# Nanobody design against a bacterial DUF1232 domain-containing protein

Target, a DUF1232 domain-containing protein: MFMIFGFKRRKHPLPKFPPAIAPMFRQLCEALPEENIDEYKKEVEAALAAVREEAANNDRINLPLAEKLAERCMHLLSIYPELSEDKRALAIGAIRYFVVEEDPMSESKFAAGFDDDVKVMNHVLEELGLEDQYIELY

Starting nanobody, numbered sequentially: EVQLVESGGGLVQPGGSLRLSCVGSGRTIGNYPVGWYRQAPGQEPEFLARISLGGRTDYADSVKGRFTISRDLAKSTVYLQMDYLKPEDTAVYYCNAWQLKLGVSAWGQGTQVTVSS

Here is the predicted structure of the unmutated complex.
């Protein structure tokens, strides 16, 4: 008997959204007008450049993971005009999370590394129906 | 490691102007976001302005229109231009570089700004 289930949309279960990060992510979510997003293309490029420079001097930096995250950020920006307002807010939230929209006065803390960024990005990709672009941690 | 040194504070009369500088060492100033904060005695620290990695600027409503953040990457320096200063602007002013994902968390020592006639 051959079983064809409607194609597994995910190769791996989505990671649980970290409870400590959820309030911070929600604060980052904002639907920006289409004409305001060009600055975020520059922010993503600058963030990746900073990771590359740091990785040259710090082998604990997971550069391949940051490169995947940057690629997904750029994809979200490329489809941004087609997104509804609520999906635009999610996309901006994930991008802001990657480009380090941190508040040093906040009690919420970013963890070192990019594992939390992947969890945030994969959550947003699922909400947008883009599960085939899921970033695998392993 | 990132080290930050503020300068440019001093005594100025109301309505005057002052430009603060934040000089970064170690890594290029453009590889981390830089912010300006201030703290008056007995008060909570207050966010003033931030410049992102890509050069995008953001301001607190209390200083929007009077303060301008900028940077000169060749000099590894971030500036805070402060115009139309008021006695309420009297505080110690701090810059910071903050990106915990890359292990960057640095504050300058602070520079005193006193607005008084």
């Amino acid at each position: 008997m051959f079983m064809i289930f409607g194609f597994k949309r995910r190769k791996h279960p989505l990671p649980k959204f970290p409870p400590a990060i959820a309030p911070m992510f929600r604060q980052l979510c904002e639907a920006l007008p289409e004409e305001n997003i060009d600055e975020y293309k520059k922010e993503v490029e600058a963030a990746l450049a900073a990771v590359r420079e740091e990785a040259a001097n710090n082998d604990r930096i997971n550069l391949p993971l940051a490169e995947k995250l940057a690629e997904r950020c750029m994809h979200l920006l490329s489809i941004y005009p087609e997104l509804s307002e609520d999906k635009r807010a999610l996309a901006i939230g994930a991008i802001r999370y990657f480009v380090v929209e941190e508040d040093p006065m906040s009690e919420s803390k970013f963890a070192a590394g990019f594992d939390d960024d992947v969890k945030v990005m994969n959550h947003v990709l699922e909400e947008l129906g883009l599960e085939d672009q899921y970033i695998e941690l392993y | 490691e990132v080290q930050l040194v503020e300068s440019g504070g001093g005594l100025v009369q109301p309505g005057g102007s002052l430009r603060l500088s934040c000089v970064g060492s170690g890594r290029t100033i453009g590889n981390y976001p830089v912010g300006w904060y201030r703290q008056a005695p007995g008060q909570e620290p207050e966010f003033l302005a931030r410049i992102s990695l890509g050069g995008r600027t953001d301001y607190a409503d209390s200083v929007k229109g009077r303060f301008t953040i900028s940077r000169d990457l060749a000099k590894s320096t971030v500036y805070l231009q402060m115009d139309y200063l008021k006695p309420e602007d009297t505080a110690v002013y701090y810059c910071n570089a903050w990106q915990l994902k890359l292990g960057v968390s640095a504050w300058g020592q602070g520079t005193q700004v006193t607005v008084s006639s």

All structures and binding outcomes here are computed predictions, and none was measured in an assay.

1. G55→Q in the binder, compared with the starting design, produced looser predicted binding. This CDR2 glycine had only grazed target E43, and the glutamine found no lasting partner. Neighbouring G54 also lost its backbone hydrogen bond to E43, suggesting that the turn relied on glycine's flexibility. The starting design remained the running best.

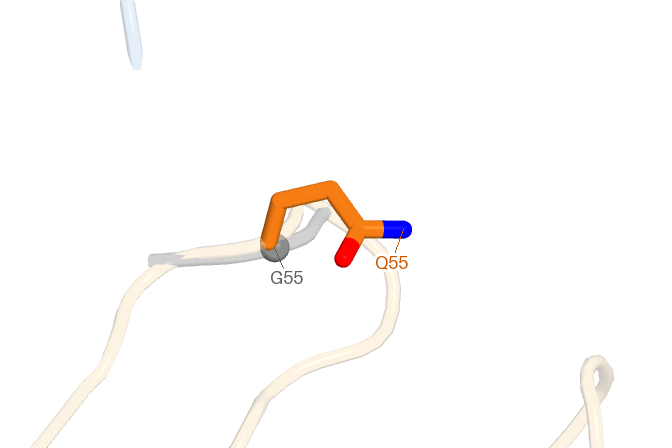
G55→Q, with the old side chain in gray and the new in orange; target residues, blue in these close-ups, are too distant to appear. Here and below, any dashes link polar atoms that lie close in one sampled model; the text goes by what most predictions agree on, which may be fewer bonds.

2. The way I see it, G30→S + L53→F + K101→S was a large loss for predicted binding. No reliable bound arrangement emerged. G30, in CDR1, had made no stable contact, but L53 had rested on target A46 and A47. K101, in CDR3, had formed a salt bridge with target D117, hydrogen-bonded to the backbones of Y97 and G113, and lain against Y97, F110 and F114. The blame could not be divided.

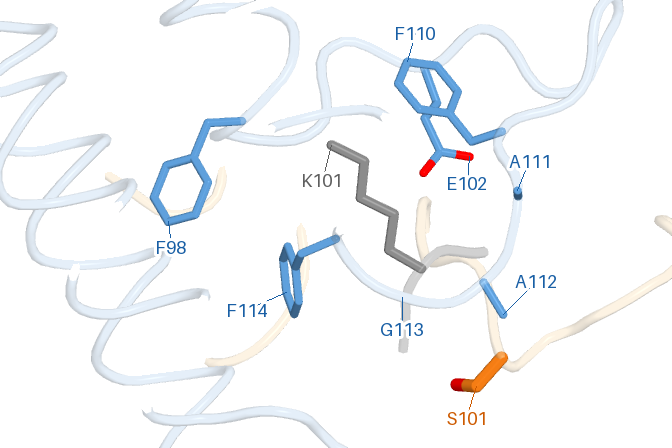
K101→S, overlaid on the earlier pose, near target E102 and F110 through F114.

3. Once L53→F was made alone, the modelled interaction was severely undermined, again with no dependable pose. Target A46 and A47 offer a small hydrophobic patch on a helix. Leucine fitted against it, whereas a rigid aromatic ring probably needed more room. This mutation was enough to account for the previous result.

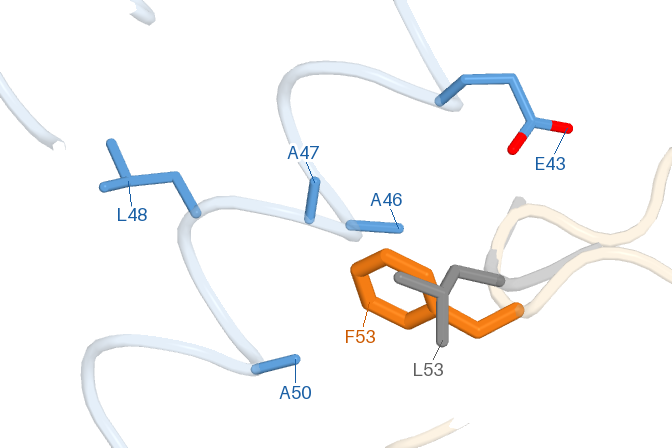
L53→F, overlaid on the earlier pose, near target E43, A46, A47 and A50.

4. L53→F + K101→S produced far looser predicted binding than the running best. The binder could not be placed with confidence. Shortening the lysine that reached target D117 did not rescue the phenylalanine, and since L53→F was so damaging alone, little could be learned about serine.

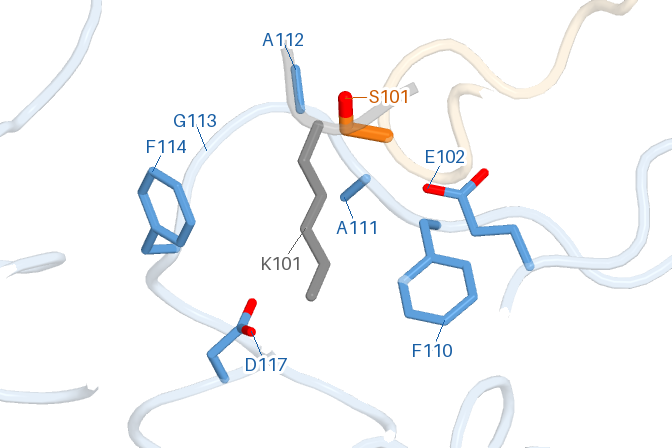
K101→S, overlaid on the earlier pose, near target F110, G113, F114 and D117.

5. As I read it, P33→V + L53→F + K101→S was another heavy loss for predicted binding, with no trustworthy pose. P33, in CDR1, had only brushed target V100. Valine would free the backbone that proline restrains, but L53→F probably masked any effect.

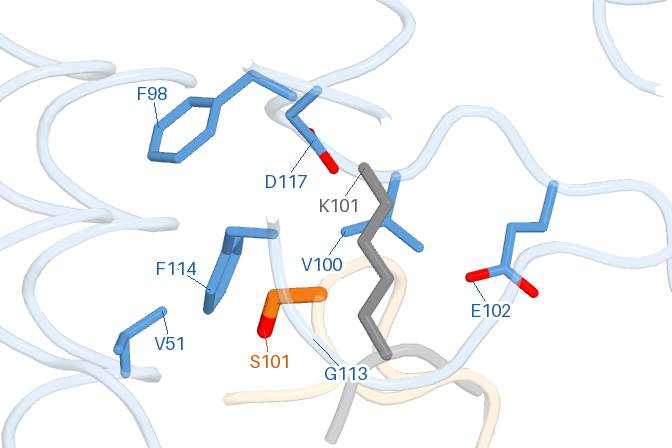
K101→S, overlaid on the earlier pose, near target V100, G113, F114 and D117.

6. With L53→W + R56→K + L100→I, the computed interaction was badly weakened and no pose was reliable. R56, in CDR2, had formed salt bridges with target E43 and E101, while L100, in CDR3, had leaned on E102. Those two substitutions were fairly conservative, so I suspect the still larger ring facing target A46 and A47, although it was not tested alone.

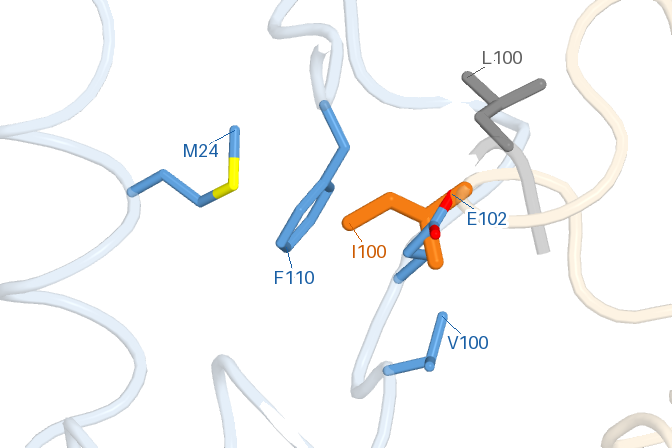
L100→I, overlaid on the earlier pose, near target M24, V100, E102 and F110.

7. S52→T + L53→N in CDR2 gave looser predicted binding than the running best. Threonine kept serine's hydrogen bond to target E43 and added contact with E101. Asparagine touched A46 but no longer A47, and binder G54 lost its bond to E43, though L102 gained contact with target A50. A polar amide probably suited the alanine patch less well than leucine.

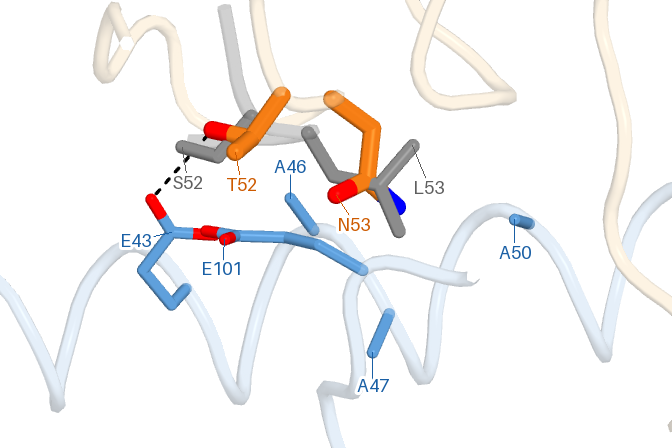
S52→T + L53→N beside target E43, A46, A47 and E101.

8. To my eye, G54→A + W98→F + L100→R was a gain for predicted binding, and it became the running best. A54 lay against target E43 in place of glycine's backbone hydrogen bond. In CDR3, F98 gave up tryptophan's hydrogen bond to E102 but covered E102, D103 and P104. Where leucine had merely touched E102, R100 formed a salt bridge with it, reached F110 and bonded to the A111 backbone. A hydrogen-bond donor plausibly suited this acidic loop, though the three mutations shared the credit.

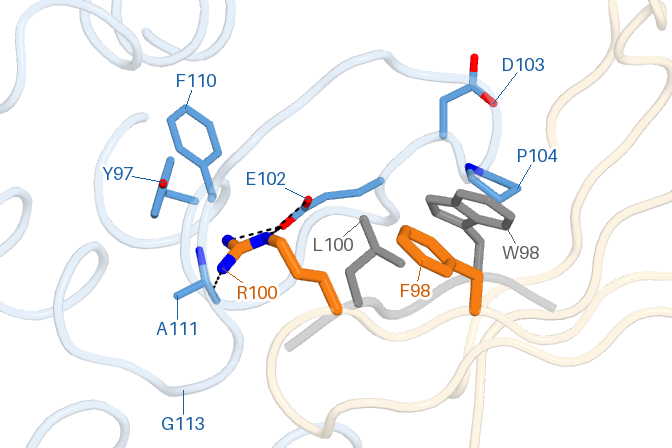
W98→F + L100→R beside target E102, D103, P104, F110 and A111.

9. Once R100→H was made, the modelled interaction was greatly strengthened, and this candidate became the running best. Histidine exchanged the salt bridge to target E102 for a hydrogen bond, keeping the F110 contact and the bond to the A111 backbone. The compact ring may have fitted better than a long, flexible arginine. CDR1 also shifted: R27 moved its salt bridge from target E53 to E54, T28 bonded to E53 and N31 met A50, while Y32 and P33 let go of E54 and E101. The contacts did not fully explain so large a gain.

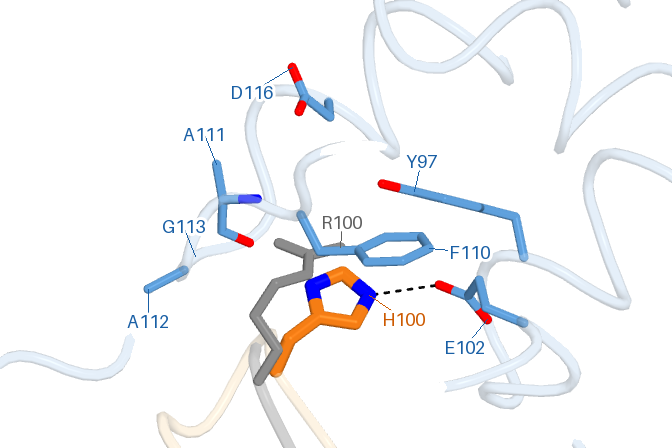
R100→H among target Y97, E102, F110 and A111.

10. R27→H + F98→W produced looser predicted binding than the running best. In CDR1, histidine merely touched target E53 where arginine had made a salt bridge with E54, although binder Y32 picked up E54. Tryptophan kept P104 and reached E101 and the E102 backbone, but lacked the contact that phenylalanine had by then made with F110. Either the lost charge pair or the lost aromatic contact could have been responsible.

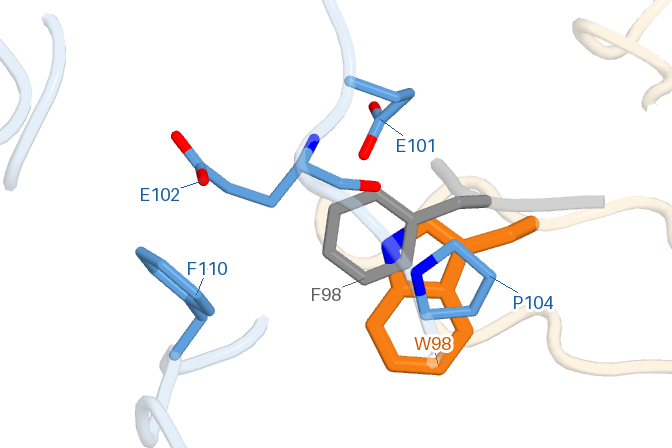
F98→W beside target E101, E102, P104 and F110.

11. The way I see it, N31→L + P33→N was a large loss for predicted binding. Leucine still lay on target A50 but could not reproduce asparagine's hydrogen bonds to E53 and E54. N33 touched E101 instead of V100, on which proline had rested. Binder T28 and A54 also lost hydrogen bonds, and F98 left target F110, against a new bond from framework Y37 to D103. I infer that the swap mismatched polarity at both sites and unsettled the neighbouring loops.

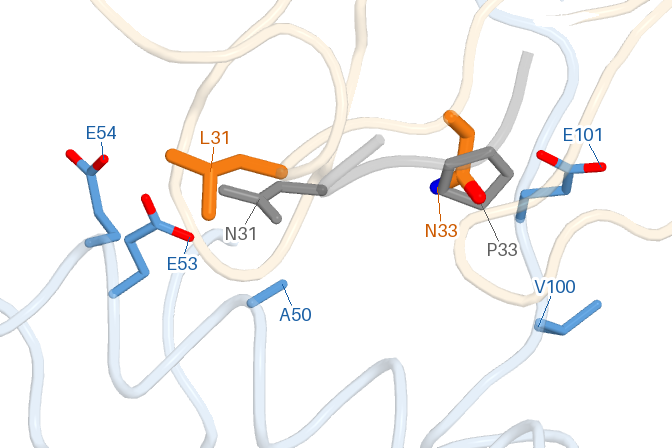
N31→L + P33→N beside target A50, E53, E54, V100 and E101.

12. After S52→H + A54→H + F98→E, the computed interaction was severely undermined, leaving no credible pose. S52 and A54 had sat close against the target helix, both hydrogen-bonded to E43, so two rings may have crowded it. Glutamate also replaced the ring that had covered target P104 and F110, bringing negative charge to an acidic loop. Any of these could have done the damage.

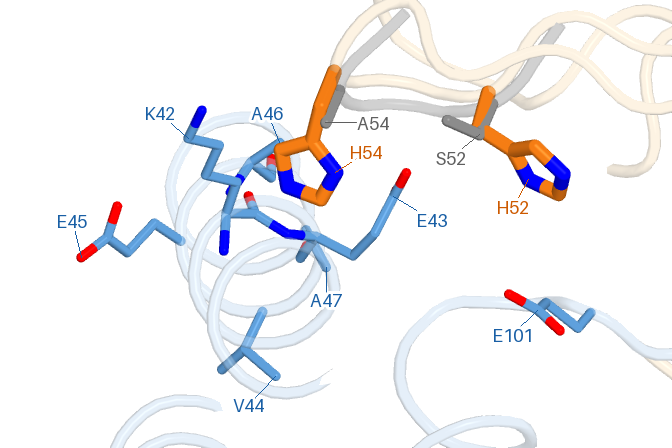
S52→H + A54→H, overlaid on the earlier pose, near target K42, E43, A46 and E101.

13. Q99→N + K101→S in CDR3 produced tighter predicted binding, and the pair was carried forward into the running best. N99 kept glutamine's contact with target V100. Serine surrendered lysine's salt bridges to E102 and D117 and its hold on Y97, but retained the backbone hydrogen bond to G113 and the contact with F114. Binder F98 gained target V100 and E102, and H100 gained Y97 while losing its bond to A111. Shorter side chains may have let the loop settle more closely. This also supported blaming L53→F for the earlier losses that included K101→S.

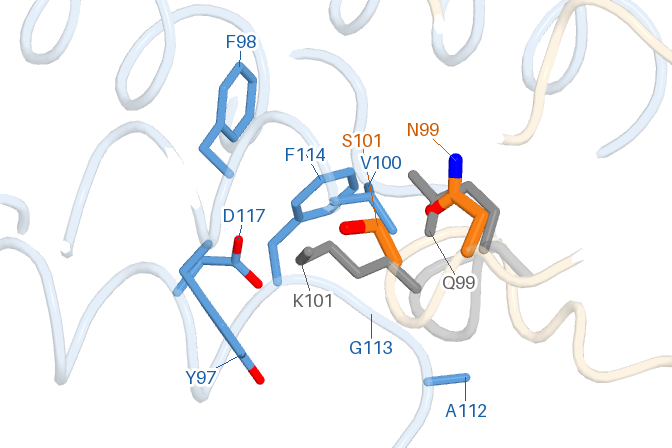
Q99→N + K101→S beside target Y97, V100, G113, F114 and D117.

14. In my view, S52→L + L102→S was a major loss for predicted binding, and no convincing pose remained. Leucine at 52 removed the hydroxyl that bonded to target E43. Serine at 102 removed the CDR3 side chain that had nestled against target V51, E54 and I61. Both went against the local chemistry, and their costs could not be separated.

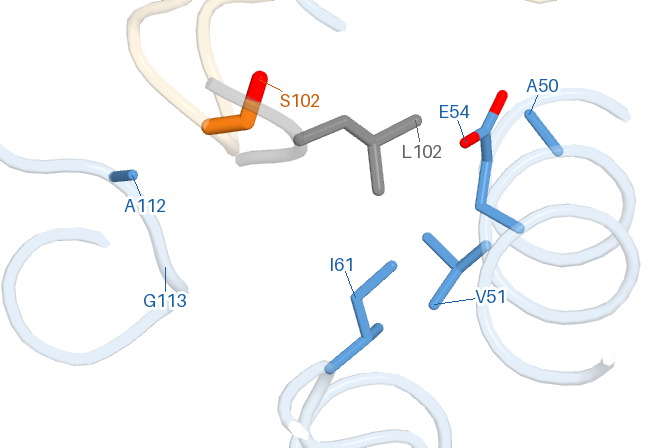
L102→S, overlaid on the earlier pose, near target A50, V51, E54 and I61.

15. Once A54→G + F98→W + S105→N were made, the modelled interaction was weakened. Glycine kept the backbone bond to target E43 but lost alanine's packing against K42 and E43. Tryptophan bonded to E102 and stayed on P104, yet missed V100 and F110. Neither residue at 105, in CDR3, held the target, so the two reversions seemed the likelier causes.

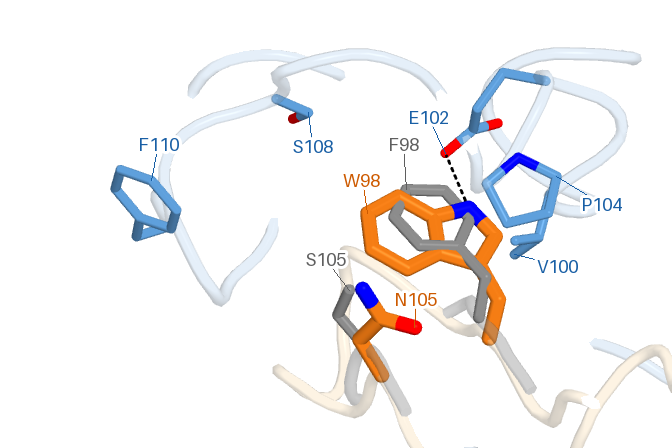
F98→W + S105→N, with target V100, E102, P104 and F110.

16. P33→S + G103→W led to much looser predicted binding than the running best, with no reliable placement. Serine removed the proline ring from target V100. G103 had only skimmed target A112, but glycine may have allowed a CDR3 turn that bulky tryptophan could not. Neither mutation was tested alone.

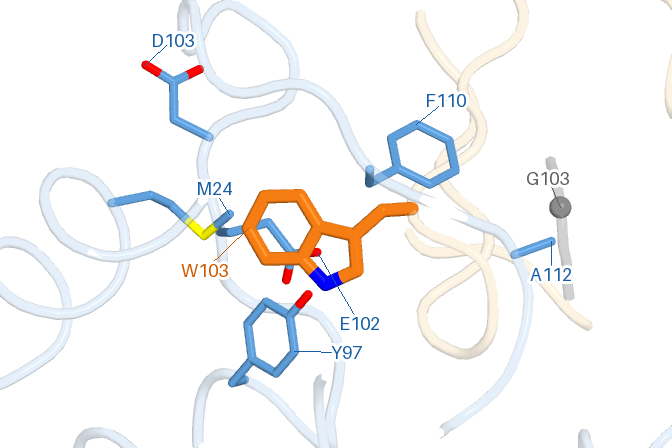
G103→W, overlaid on the earlier pose, near target Y97, E102, F110 and A112.

17. As I see it, R56→G + H100→R + S101→K was a large loss for predicted binding. Glycine erased the salt bridges from position 56 to target E39, E43 and E101. R100 paired with E102 but lacked histidine's contacts with Y97 and D117, and K101 regained its salt bridge to D117. Those CDR3 charge pairs evidently did not compensate. The result agreed with the earlier preference for histidine, though losing R56 probably contributed too.

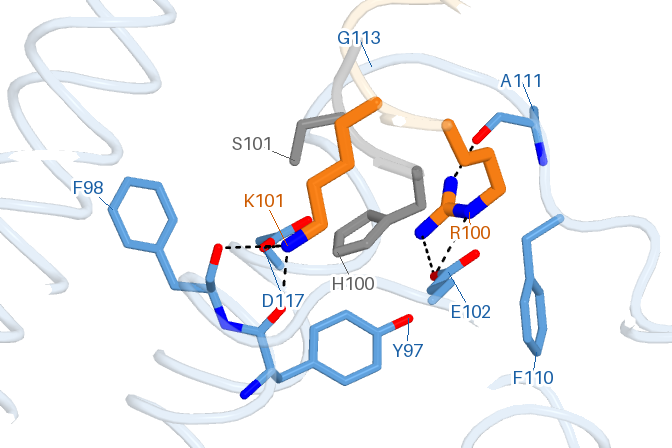
H100→R + S101→K beside target Y97, E102, F110, G113 and D117.

The best design overall was candidate 13, which carried G54→A + W98→F + Q99→N + L100→H + K101→S. It was predicted to bind far better than the start, with a confidently modelled interface.

Final sequence: EVQLVESGGGLVQPGGSLRLSCVGSGRTIGNYPVGWYRQAPGQEPEFLARISLAGRTDYADSVKGRFTISRDLAKSTVYLQMDYLKPEDTAVYYCNAFNHSLGVSAWGQGTQVTVSS

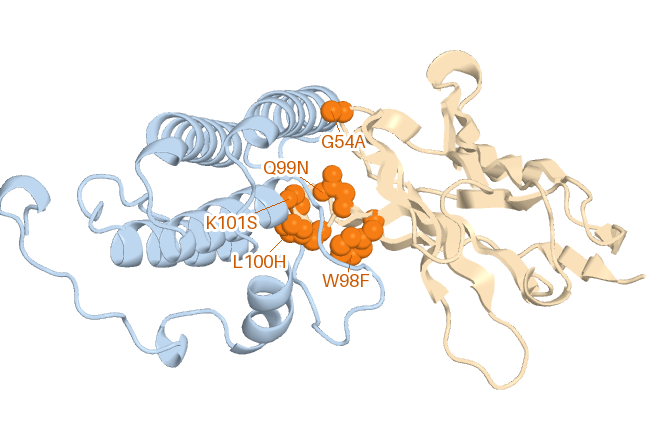
The final complex, with the target in pale blue, the binder in pale orange and side chains that differ from the start as orange spheres.

Along the target's helical face, the predictions favored polar partners for the glutamates and modest hydrophobic side chains between them. In CDR1, R27 and N31 served target E53 and E54. In CDR2, S52 and A54 sat close to target E43, R56 bridged E39, E43 and E101, and L53 covered A46, A47 and V99. Binder L102 supplied a hydrophobic contact for target V51 and I61.

Against the target's loops, the predictions favored a compact CDR3: phenylalanine at 98 for target P104 and F110, histidine at 100 to hydrogen-bond with E102 and D117, and short residues at 99 and 101, the latter keeping its backbone bond to G113. Binder P33 rested on target V100, and framework Y37, P45 and W107 gathered around M105, though these framework positions were never varied.

The clearest things to avoid were an aromatic ring at binder position 53 and replacement of G55 with glutamine. On the weaker evidence of combined mutations, the predictions also disfavored bulk at 52, 54 or 103, acid at 98, and loss of P33, R56 or L102. Although this surface was acidic, extra positive charge did not reliably help: histidine outdid arginine at 100, and the best design did without the lysine at 101.